# Antibody Fv design against a LuxR family transcriptional regulator

The starting design was an antibody Fv that sat across a largely helical face of a LuxR family transcriptional regulator from the Isorropodon fossajaponicum symbiont. All structures and binding outcomes described here came from computation, and none was measured.

Target sequence: MLFCVLLQSILFWHEIVINSRYTQDLQQDLQQANKDKKTYSKQIKIFKNELFKVLEIQFKEWSLSKSEQEVALLLLLKGLSLEEISQIRGTKEKTIRQQQASTIYQKSNLKGRHELSAYFAVKSLF

Starting design, with heavy (HC) and light (LC) variable domains: VH: QVQLQQSAAELARPGASVKMSCKASGYDFTRSRMHWIKQRPGQGLEWIGYILPLIDLTEYNQKFRDKTTLTADKSSSTAYMQLSSLTSEDSAVYYCARLHGYPSGFDYWGQGTLVTVSA VL: QAVVTQESALTTSPGETVTLTCRSSTGAVTEKNYPNWVQEKPDHLFTGLIGGTSDRFPGVPARFSGSLIGDKAALTITGAQTEDEAIYFCALVYDVDPVFGGGTKLTVL

This is the structural model for those sequences.
Amino acid sequence: MLFCVLLQSILFWHEIVINSRYTQDLQQDLQQANKDKKTYSKQIKIFKNELFKVLEIQFKEWSLSKSEQEVALLLLLKGLSLEEISQIRGTKEKTIRQQQASTIYQKSNLKGRHELSAYFAVKSLF
Amino acid sequence: QVQLQQSAAELARPGASVKMSCKASGYDFTRSRMHWIKQRPGQGLEWIGYILPLIDLTEYNQKFRDKTTLTADKSSSTAYMQLSSLTSEDSAVYYCARLHGYPSGFDYWGQGTLVTVSA
Amino acid sequence: QAVVTQESALTTSPGETVTLTCRSSTGAVTEKNYPNWVQEKPDHLFTGLIGGTSDRFPGVPARFSGSLIGDKAALTITGAQTEDEAIYFCALVYDVDPVFGGGTKLTVL
Repeated sequence: MLFCVLLQSILFWHEIVINSRYTQDLQQDLQQANKDKKTYSKQIKIFKNELFKVLEIQFKEWSLSKSEQEVALLLLLKGLSLEEISQIRGTKEKTIRQQQASTIYQKSNLKGRHELSAYFAVKSLF
Repeated sequence: QVQLQQSAAELARPGASVKMSCKASGYDFTRSRMHWIKQRPGQGLEWIGYILPLIDLTEYNQKFRDKTTLTADKSSSTAYMQLSSLTSEDSAVYYCARLHGYPSGFDYWGQGTLVTVSA
Repeated sequence: QAVVTQESALTTSPGETVTLTCRSSTGAVTEKNYPNWVQEKPDHLFTGLIGGTSDRFPGVPARFSGSLIGDKAALTITGAQTEDEAIYFCALVYDVDPVFGGGTKLTVL
């Protein structure tokens, strides 16, 4: 219980700092992109593709089905509620929470969404 | 009011590439999966793959993985499919279709883009 | 490697009830396959009819209904009309991959 509260506080502070830096970096990137818009777009796309490869490898090591992999990716995304994931997936929120998310945590041996996000440290990229 | 408007028919030679578009309107383009389906005369419907534009997540039918590239432009609500290394087997009508989140199914379809590959 | 099988053709008359079926090679069709039905009319006009086994999309006439019957998904047209002459595809989702059936040509005479 105490470790979960401390971990949540650290994750919130880390997220706030990363989000602030991301906004400033994006503004600077937009200023430079007036000169080289295609190069920045290609670099971001390359980083996204490599991240997806790393995530796919780990999800396969956890023996996640493709459906479970999609749920895991949506759980990692910043700001998505289970209701929003339900709407994107076409799956009832209860099924997401009680079956698919629980199975992901069981197969990964992680305790919940916070540990999943911390394991990859990827929430700020999306 | 949901509409999926596809680009015009393509005529191409073997070995070339074509890139077609599917412009979406009337819904949140980024949070719905956009699927691509191939129809050859007498062959029925063949699923190619999908893209979820929110995170640029793609999934491909293994048959098409080396043939097809799916992309999306969120600012214009447009999905794209590129077919490479064209052969006569690629001559078909290609559809984009939205997978509705709930109830789950293909509710809206584009009008199709005819691709003809000839020497 | 799943194969989705539909009747190749069915004939009915106006006012009659007709049922189209959709079978999976892997076993019984369940709601986890998200059975859905699509109508193709002439000139490649595709329209979604049923999603999530039994739920009509907005604007679809009430004569169209979807269900699970035994091990198969089914589309029932109660009181068929001449404009219902079309090709009907079912799709079953396996994990995230939809697989279309071969389509049923419905003739209304």

Numbering runs sequentially along each chain rather than by an antibody scheme. Binder residues are marked HC or LC, and unmarked residues belong to the target.

The HC supplied most of the interface. In CDR-H1, HC Arg31 formed a salt bridge with Glu84, and HC Arg33 formed one with Glu70. CDR-H2 laid aliphatic side chains against Leu73, Leu77 and Ile88, while CDR-H3 met the loop at Gly90. LC Asp95 and LC Val96, in CDR-L3, rested against the stretch around Lys66.

Each design was compared with the parent sequence, meaning the best design up to that point. Replacements were carried forward only where stated.

## The helix from Lys66 to Leu77

The first design changed HC leucine 57 to isoleucine and HC glutamate 59 to threonine. Predicted engagement of the target persisted about unchanged. HC Ile57 lay against Glu70 and Leu73, as the leucine had. HC Thr59 still touched Lys66, giving up the salt bridge but also removing a negative charge near Glu70. Those effects may have offset each other, helped by new packing from HC Leu52 and HC Ile55. The starting design remained the parent sequence.

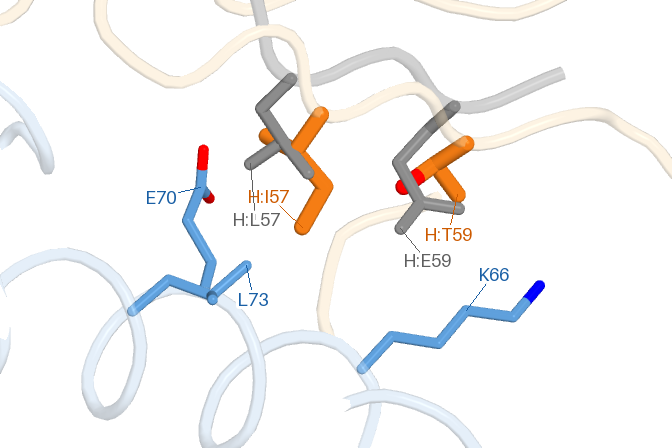
HC leucine 57 to isoleucine and HC glutamate 59 to threonine beside Lys66, Glu70 and Leu73, with old side chains gray, new ones orange and target residues blue. In every panel, a dashed line is a polar contact in that particular model; some don't hold up in repeat predictions, and the text doesn't count them.

Following the replacement of LC aspartate 95 to leucine, predicted binding was sharply reduced. The aspartate had nestled against Ser65, Lys66 and Ser67, hydrogen bonding to the backbone of Lys66 and Ser67. The variant could not be placed reliably on the target. A carboxylate suits the exposed amides at the start of a helix, and leucine's inability to accept hydrogen bonds was the likely problem.

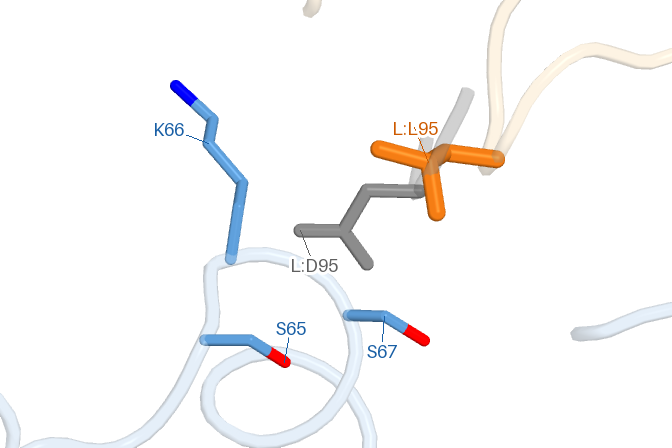
LC aspartate 95 to leucine, with Ser65, Lys66 and Ser67.

Changing HC tyrosine 50 to histidine and HC isoleucine 55 to threonine greatly weakened the modelled interface. HC Tyr50 had donated a hydrogen bond to Glu70, and HC Ile55 had leaned on Leu77. No trustworthy arrangement emerged for the variant. Histidine has a shorter reach and threonine is a more polar partner for leucine, so either could have been responsible.

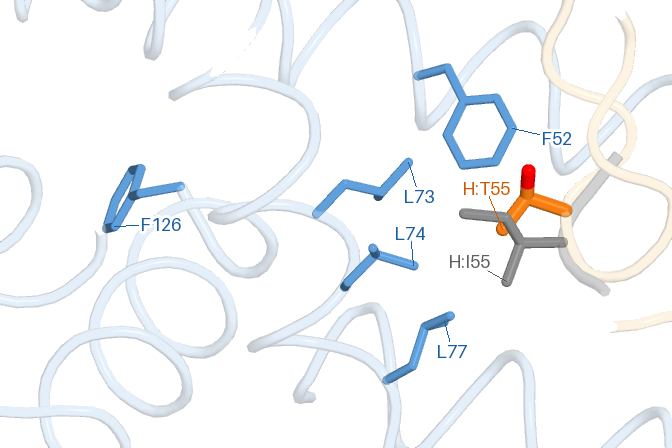
HC isoleucine 55 to threonine, with Phe52, Leu73, Leu74, Leu77 and Phe126.

## Between Glu70 and Arg89, and the flanking contacts

With the parent sequence as the baseline, HC arginine 33 to tyrosine raised predicted affinity. The arginine had paired with Glu70 and bonded to the Arg89 backbone, but it also put positive charge beside that target arginine. HC Tyr33 hydrogen bonded to both Glu70 and Arg89 and rested on Ile88, while HC Tyr50 gained packing against Glu70. A neutral ring with a hydroxyl appeared to suit a site bordered by opposite charges. This design became the parent sequence.

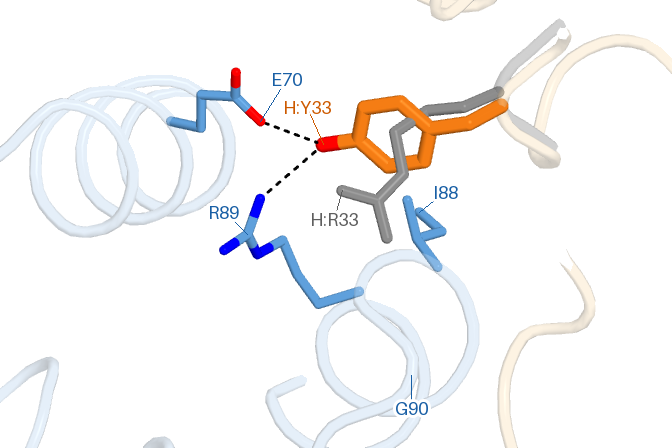
HC arginine 33 to tyrosine, with Glu70, Ile88, Arg89 and Gly90.

After HC leucine 57 to isoleucine and LC aspartate 95 to asparagine, the binder was predicted to hold the target more loosely than the parent sequence did. HC Ile57 kept Glu70 but lost Leu73. LC Asn95 retained the backbone bond to Ser67, without the aspartate's bond to Lys66 or its packing. Elsewhere, HC Asp56 lost its salt bridge to Lys48, although HC Ile55 and HC Thr58 gained contacts. Since HC Ile57 had been tolerated in an earlier pair, the asparagine was the likelier cause.

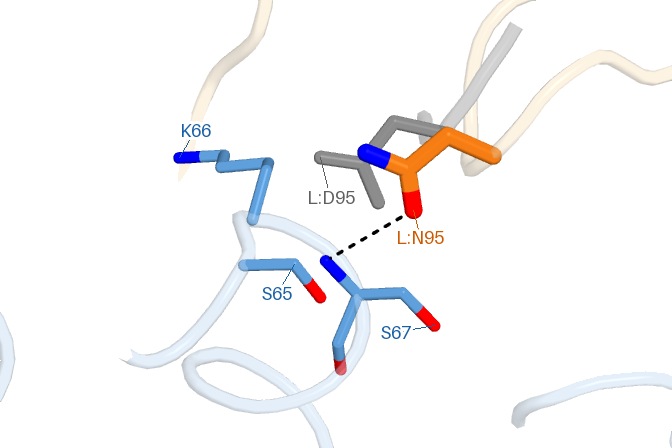
LC aspartate 95 to asparagine, with Ser65, Lys66 and Ser67.

## CDR-H3 and the Gly90 loop

The design with HC arginine 31 to lysine and HC glycine 101 to glutamine was a worse predicted binder than the parent sequence. HC Lys31 preserved the salt bridge to Glu84 and the contact with Ile88. HC Gln101 pressed against Gly90, where the glycine had made a backbone-to-backbone hydrogen bond. HC Tyr102 also left Lys92, and LC Tyr34 lost its hydrogen bond to Thr91. The added side chain may have disturbed the fit between the loops, though it was not tested alone.

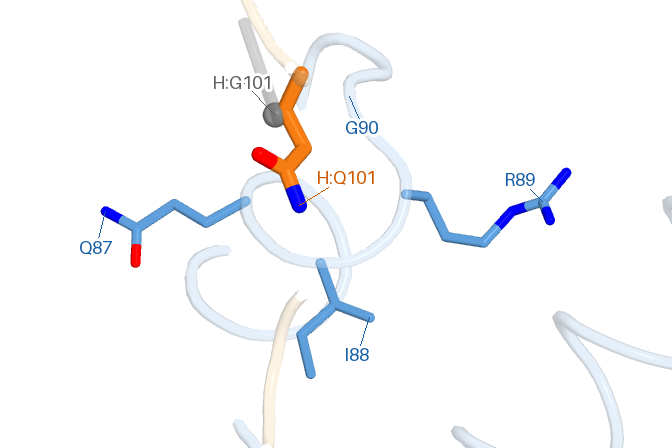
HC glycine 101 to glutamine, with Gln87, Ile88, Arg89 and Gly90.

With HC leucine 99 to isoleucine and HC histidine 100 to glycine, computed engagement of the target intensified. Neither original residue had made a lasting contact. HC Ile99 made none either, and HC Gly100 only grazed Gln87. LC Tyr34 traded its hydrogen bond to Thr91 for packing, and LC Asp95 stopped packing against Ser67. These contacts did not explain the gain, which may have come from the shape of CDR-H3. Both replacements entered the parent sequence.

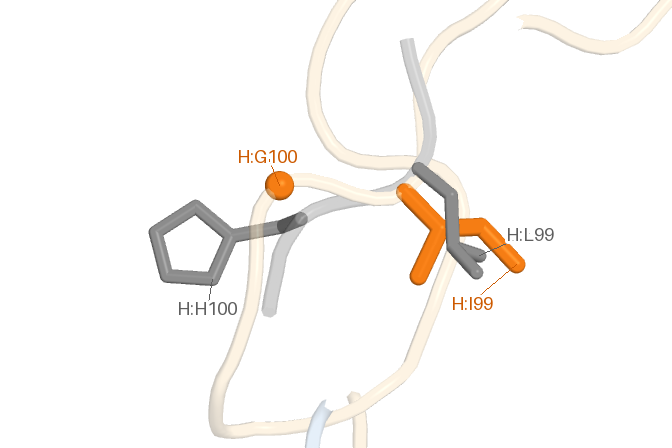
HC leucine 99 to isoleucine and HC histidine 100 to glycine, with no target residue near enough to be drawn.

Following HC serine 104 to tyrosine and HC phenylalanine 106 to leucine, predicted binding was enhanced. The serine had simply rested on Gly90, whereas HC Tyr104 also made a backbone-to-backbone hydrogen bond with it. Because glycine has no side chain, its backbone is open to such close approaches. HC position 106 had no steady target contact before or after, and HC Tyr33 gained packing on Arg89. The pair was carried forward, with the credit undivided between them.

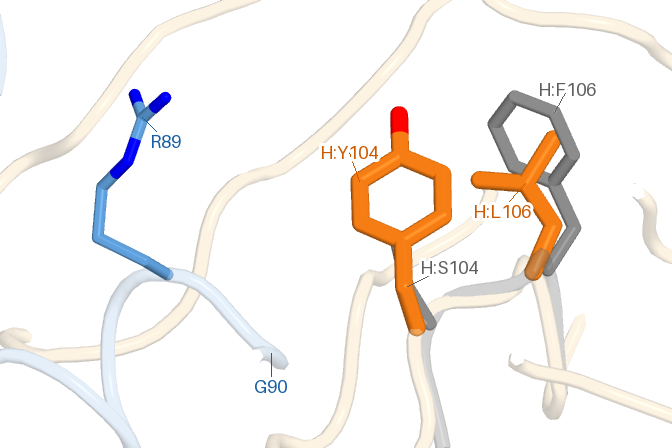
HC serine 104 to tyrosine and HC phenylalanine 106 to leucine, with Arg89 and Gly90.

## The charged residues and the leucine patch

In the model, HC arginine 31 to phenylalanine with HC tyrosine 50 to phenylalanine weakened the interface. HC Phe31 still lay on Ile88 but could not form the salt bridge with Glu84. HC Phe50 still touched Glu70 but lacked the hydroxyl that had bonded to it. Both target glutamates thus lost a polar partner, which a new backbone bond from HC Tyr102 to Gln87 apparently did not make up for.

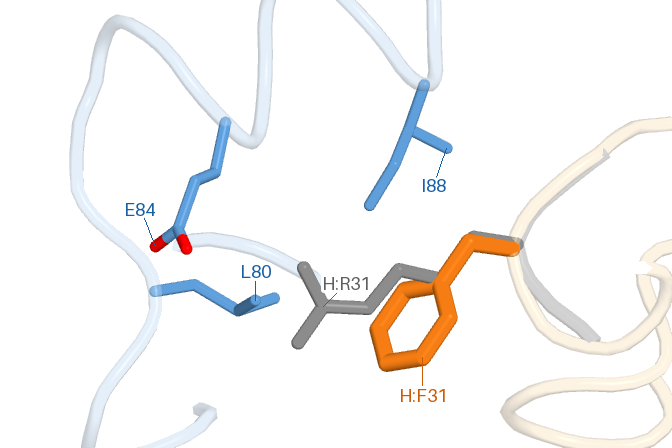
HC arginine 31 to phenylalanine, with Leu80, Glu84 and Ile88.

Relative to the parent sequence, HC isoleucine 55 to phenylalanine with HC glutamate 59 to lysine lowered predicted affinity steeply. HC Phe55 added Phe52 and Leu74 to the isoleucine's contacts with Leu73 and Leu77, so broader hydrophobic coverage was not enough. HC Lys59 stayed against Lys66, putting a positive charge where the salt bridge had been. Neutral threonine had been tolerated there in the first design, so charge reversal was a plausible culprit, but the bulky ring could also have contributed.

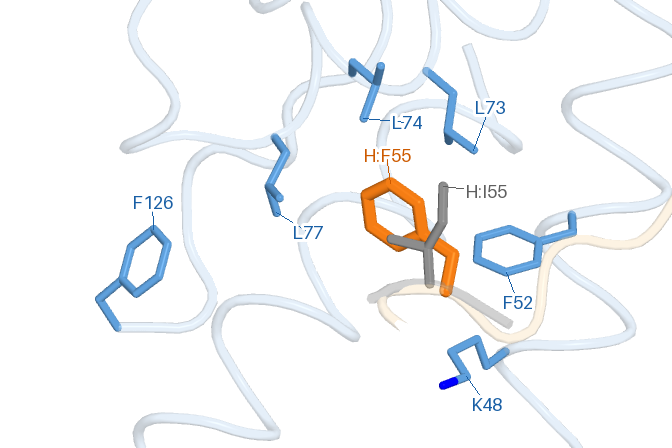
HC isoleucine 55 to phenylalanine, with Lys48, Phe52, Leu73, Leu74, Leu77 and Phe126.

## HC position 33 and CDR-L3

After HC tyrosine 33 to phenylalanine and LC valine 96 to isoleucine, the binder was expected to grip the target far more loosely than the parent sequence. The tyrosine had hydrogen bonded to Glu70 and Arg89, and the valine had sat against Lys66 and Ser67. The variant's position on the target was too uncertain to read contacts from. Removing the hydroxyl was a likely cause, though crowding by the larger LC side chain could not be excluded.

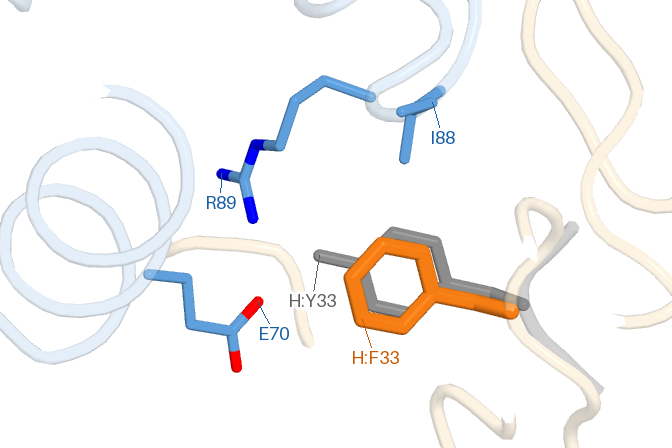
HC tyrosine 33 to phenylalanine, laid onto the parent's pose, with Glu70, Ile88 and Arg89.

The design carrying only HC tyrosine 33 to glutamine was predicted to be a poorer binder than the parent sequence. Glutamine kept the hydrogen bond to Glu70 but lost the one to Arg89, along with the ring's packing on Ile88 and Arg89. HC Tyr50 also stopped packing against Glu70. This suggested that satisfying Glu70 was only part of the tyrosine's contribution.

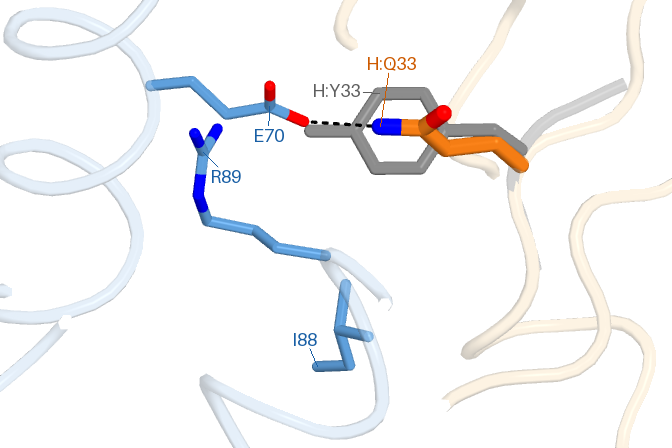
HC tyrosine 33 to glutamine, with Glu70, Ile88 and Arg89.

With HC isoleucine 55 to valine and LC aspartate 95 to glutamine, predicted engagement waned severely. In the parent sequence, HC Ile55 covered Leu73 and Leu77, while LC Asp95 bonded to Ser65 and the backbone of Lys66 and Ser67. The variant yielded no dependable complex. Valine offers less hydrophobic surface, and glutamine is longer than aspartate and uncharged, so both sites may have suffered.

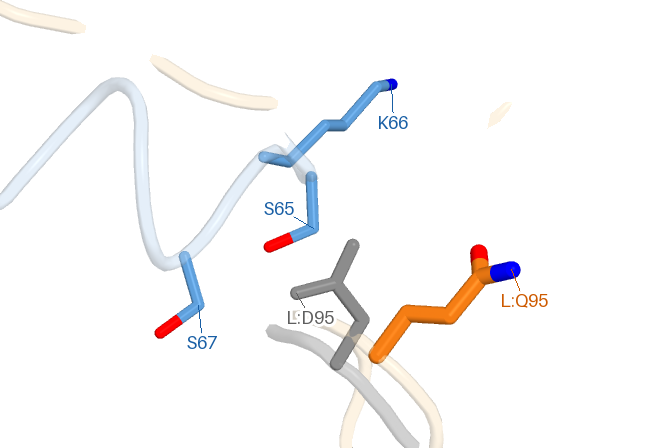
LC aspartate 95 to glutamine, laid onto the parent's pose, with Ser65, Lys66 and Ser67.

## The Ser86 to Lys92 stretch and the opposite flank

Following HC glycine 101 to alanine and HC tyrosine 102 to isoleucine, modelled binding was reduced. The glycine had only brushed Gln87 and Gly90, whereas HC Ala101 packed against Gln87. HC Ile102 kept the tyrosine's contacts with Gly90 and Thr91 and reached Ser86, but lost Lys92. As in the design with HC Gln101, a side chain at that position coincided with losing Lys92, although the two replacements could not be separated.

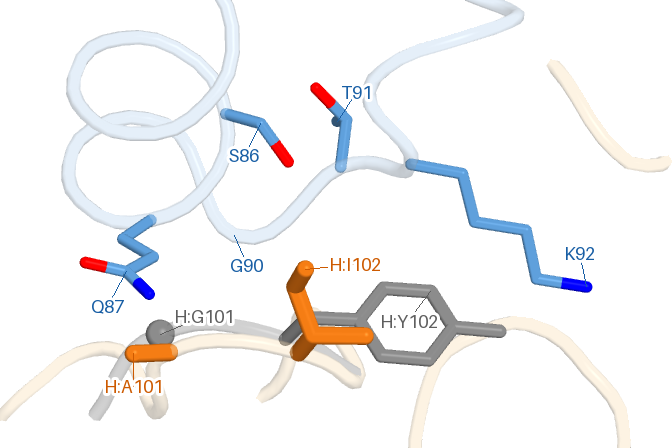
HC glycine 101 to alanine and HC tyrosine 102 to isoleucine, with Ser86, Gln87, Gly90, Thr91 and Lys92.

Changing HC tyrosine 33 to arginine and HC tyrosine 104 to serine restored two starting residues and drastically weakened the computed interface. HC Arg33 bonded to the Arg89 backbone and again brought like charges together, now without any bond to Glu70 or packing on Ile88. HC Ser104 kept both the backbone bond and the packing with Gly90, so that bond did not require tyrosine. HC Tyr50 and HC Tyr102 lost packing on Glu70 and Gly90, respectively. The contacts pointed mainly to HC position 33, consistent with its earlier single replacements.

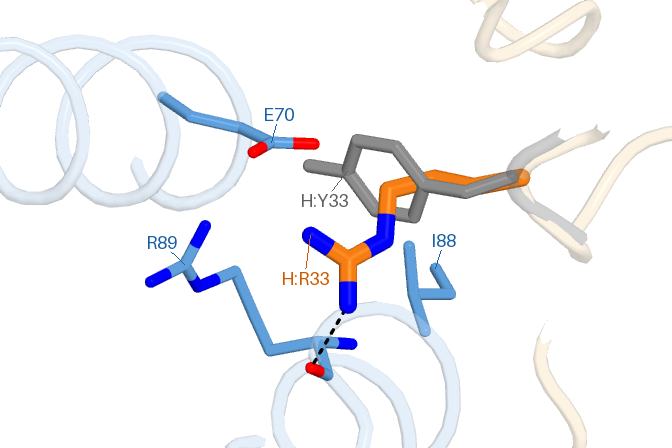
HC tyrosine 33 to arginine, with Glu70, Ile88 and Arg89.

Against the parent sequence, HC tyrosine 102 to asparagine with LC aspartate 95 to histidine lowered predicted affinity by a wide margin. The tyrosine had stretched along Gly90, Thr91 and Lys92, and the aspartate had bonded to the segment from Ser65 to Ser67. No credible binding mode was found. Asparagine probably could not cover the same surface, and histidine lacks the compact carboxylate that suited the helix start.

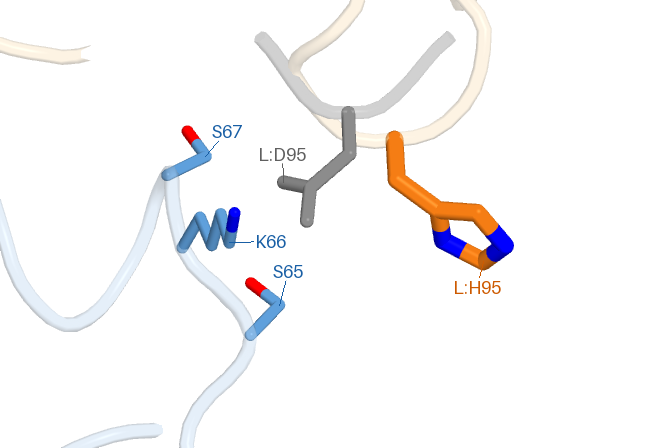
LC aspartate 95 to histidine, laid onto the parent's pose, with Ser65, Lys66 and Ser67.

After HC arginine 31 to phenylalanine and HC isoleucine 55 to leucine, the binder's predicted hold was looser than that of the parent sequence. HC Phe31 again kept Ile88 and forfeited the Glu84 salt bridge. HC Leu55 stayed on Leu77 but exchanged Leu73 for Phe52. The missing salt bridge was common to both HC Phe31 designs, though the shifted packing may also have mattered.

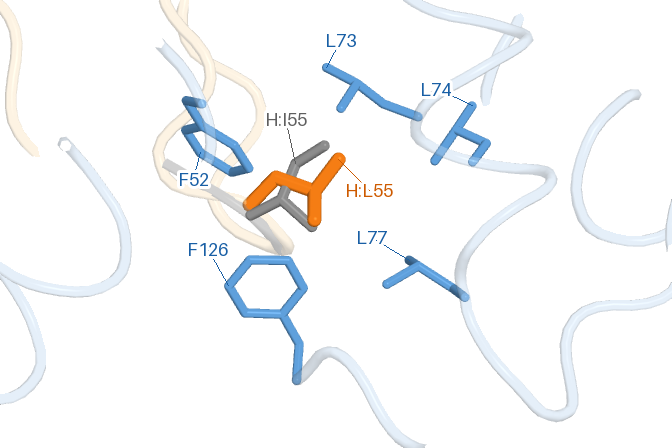
HC isoleucine 55 to leucine, with Phe52, Leu73, Leu74, Leu77 and Phe126.

## The whole interface

The best design carried HC Tyr33, HC Ile99, HC Gly100, HC Tyr104 and HC Leu106, with the LC unchanged. It was predicted to bind far better than the starting design, and its interface was modelled with confidence.

Final design: VH: QVQLQQSAAELARPGASVKMSCKASGYDFTRSYMHWIKQRPGQGLEWIGYILPLIDLTEYNQKFRDKTTLTADKSSSTAYMQLSSLTSEDSAVYYCARIGGYPYGLDYWGQGTLVTVSA VL: QAVVTQESALTTSPGETVTLTCRSSTGAVTEKNYPNWVQEKPDHLFTGLIGGTSDRFPGVPARFSGSLIGDKAALTITGAQTEDEAIYFCALVYDVDPVFGGGTKLTVL

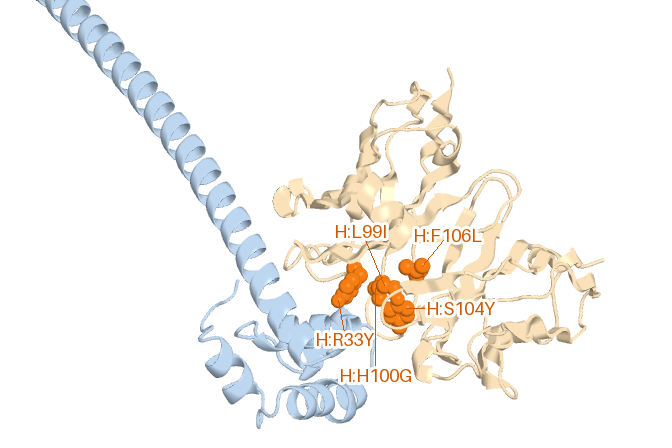
The final complex, with the target pale blue, the binder pale orange and the side chains that differ from the start as orange spheres.

The clearest preferences came from single replacements. The predictions favored tyrosine at HC 33, linking Glu70 and Arg89 while covering Ile88, over arginine or glutamine. They also favored aspartate at LC 95 against Ser65 to Ser67. Leucine there was strongly disfavored, and every paired design that removed the aspartate fell behind.

The remaining preferences rested on paired replacements and were less certain. The predictions favored a positive side chain at HC 31 for Glu84, a tyrosine hydroxyl at HC 50 for Glu70, and isoleucine at HC 55 on Leu73 and Leu77. Along the Gly90 loop, they favored glycine at HC 101 and tyrosines at HC 102 and HC 104, supported by HC Ile99, HC Gly100 and HC Leu106, which made little or no direct contact. They argued against positive charge facing Arg89 or Lys66, and against trading the polar partners of the target's glutamates for purely hydrophobic rings.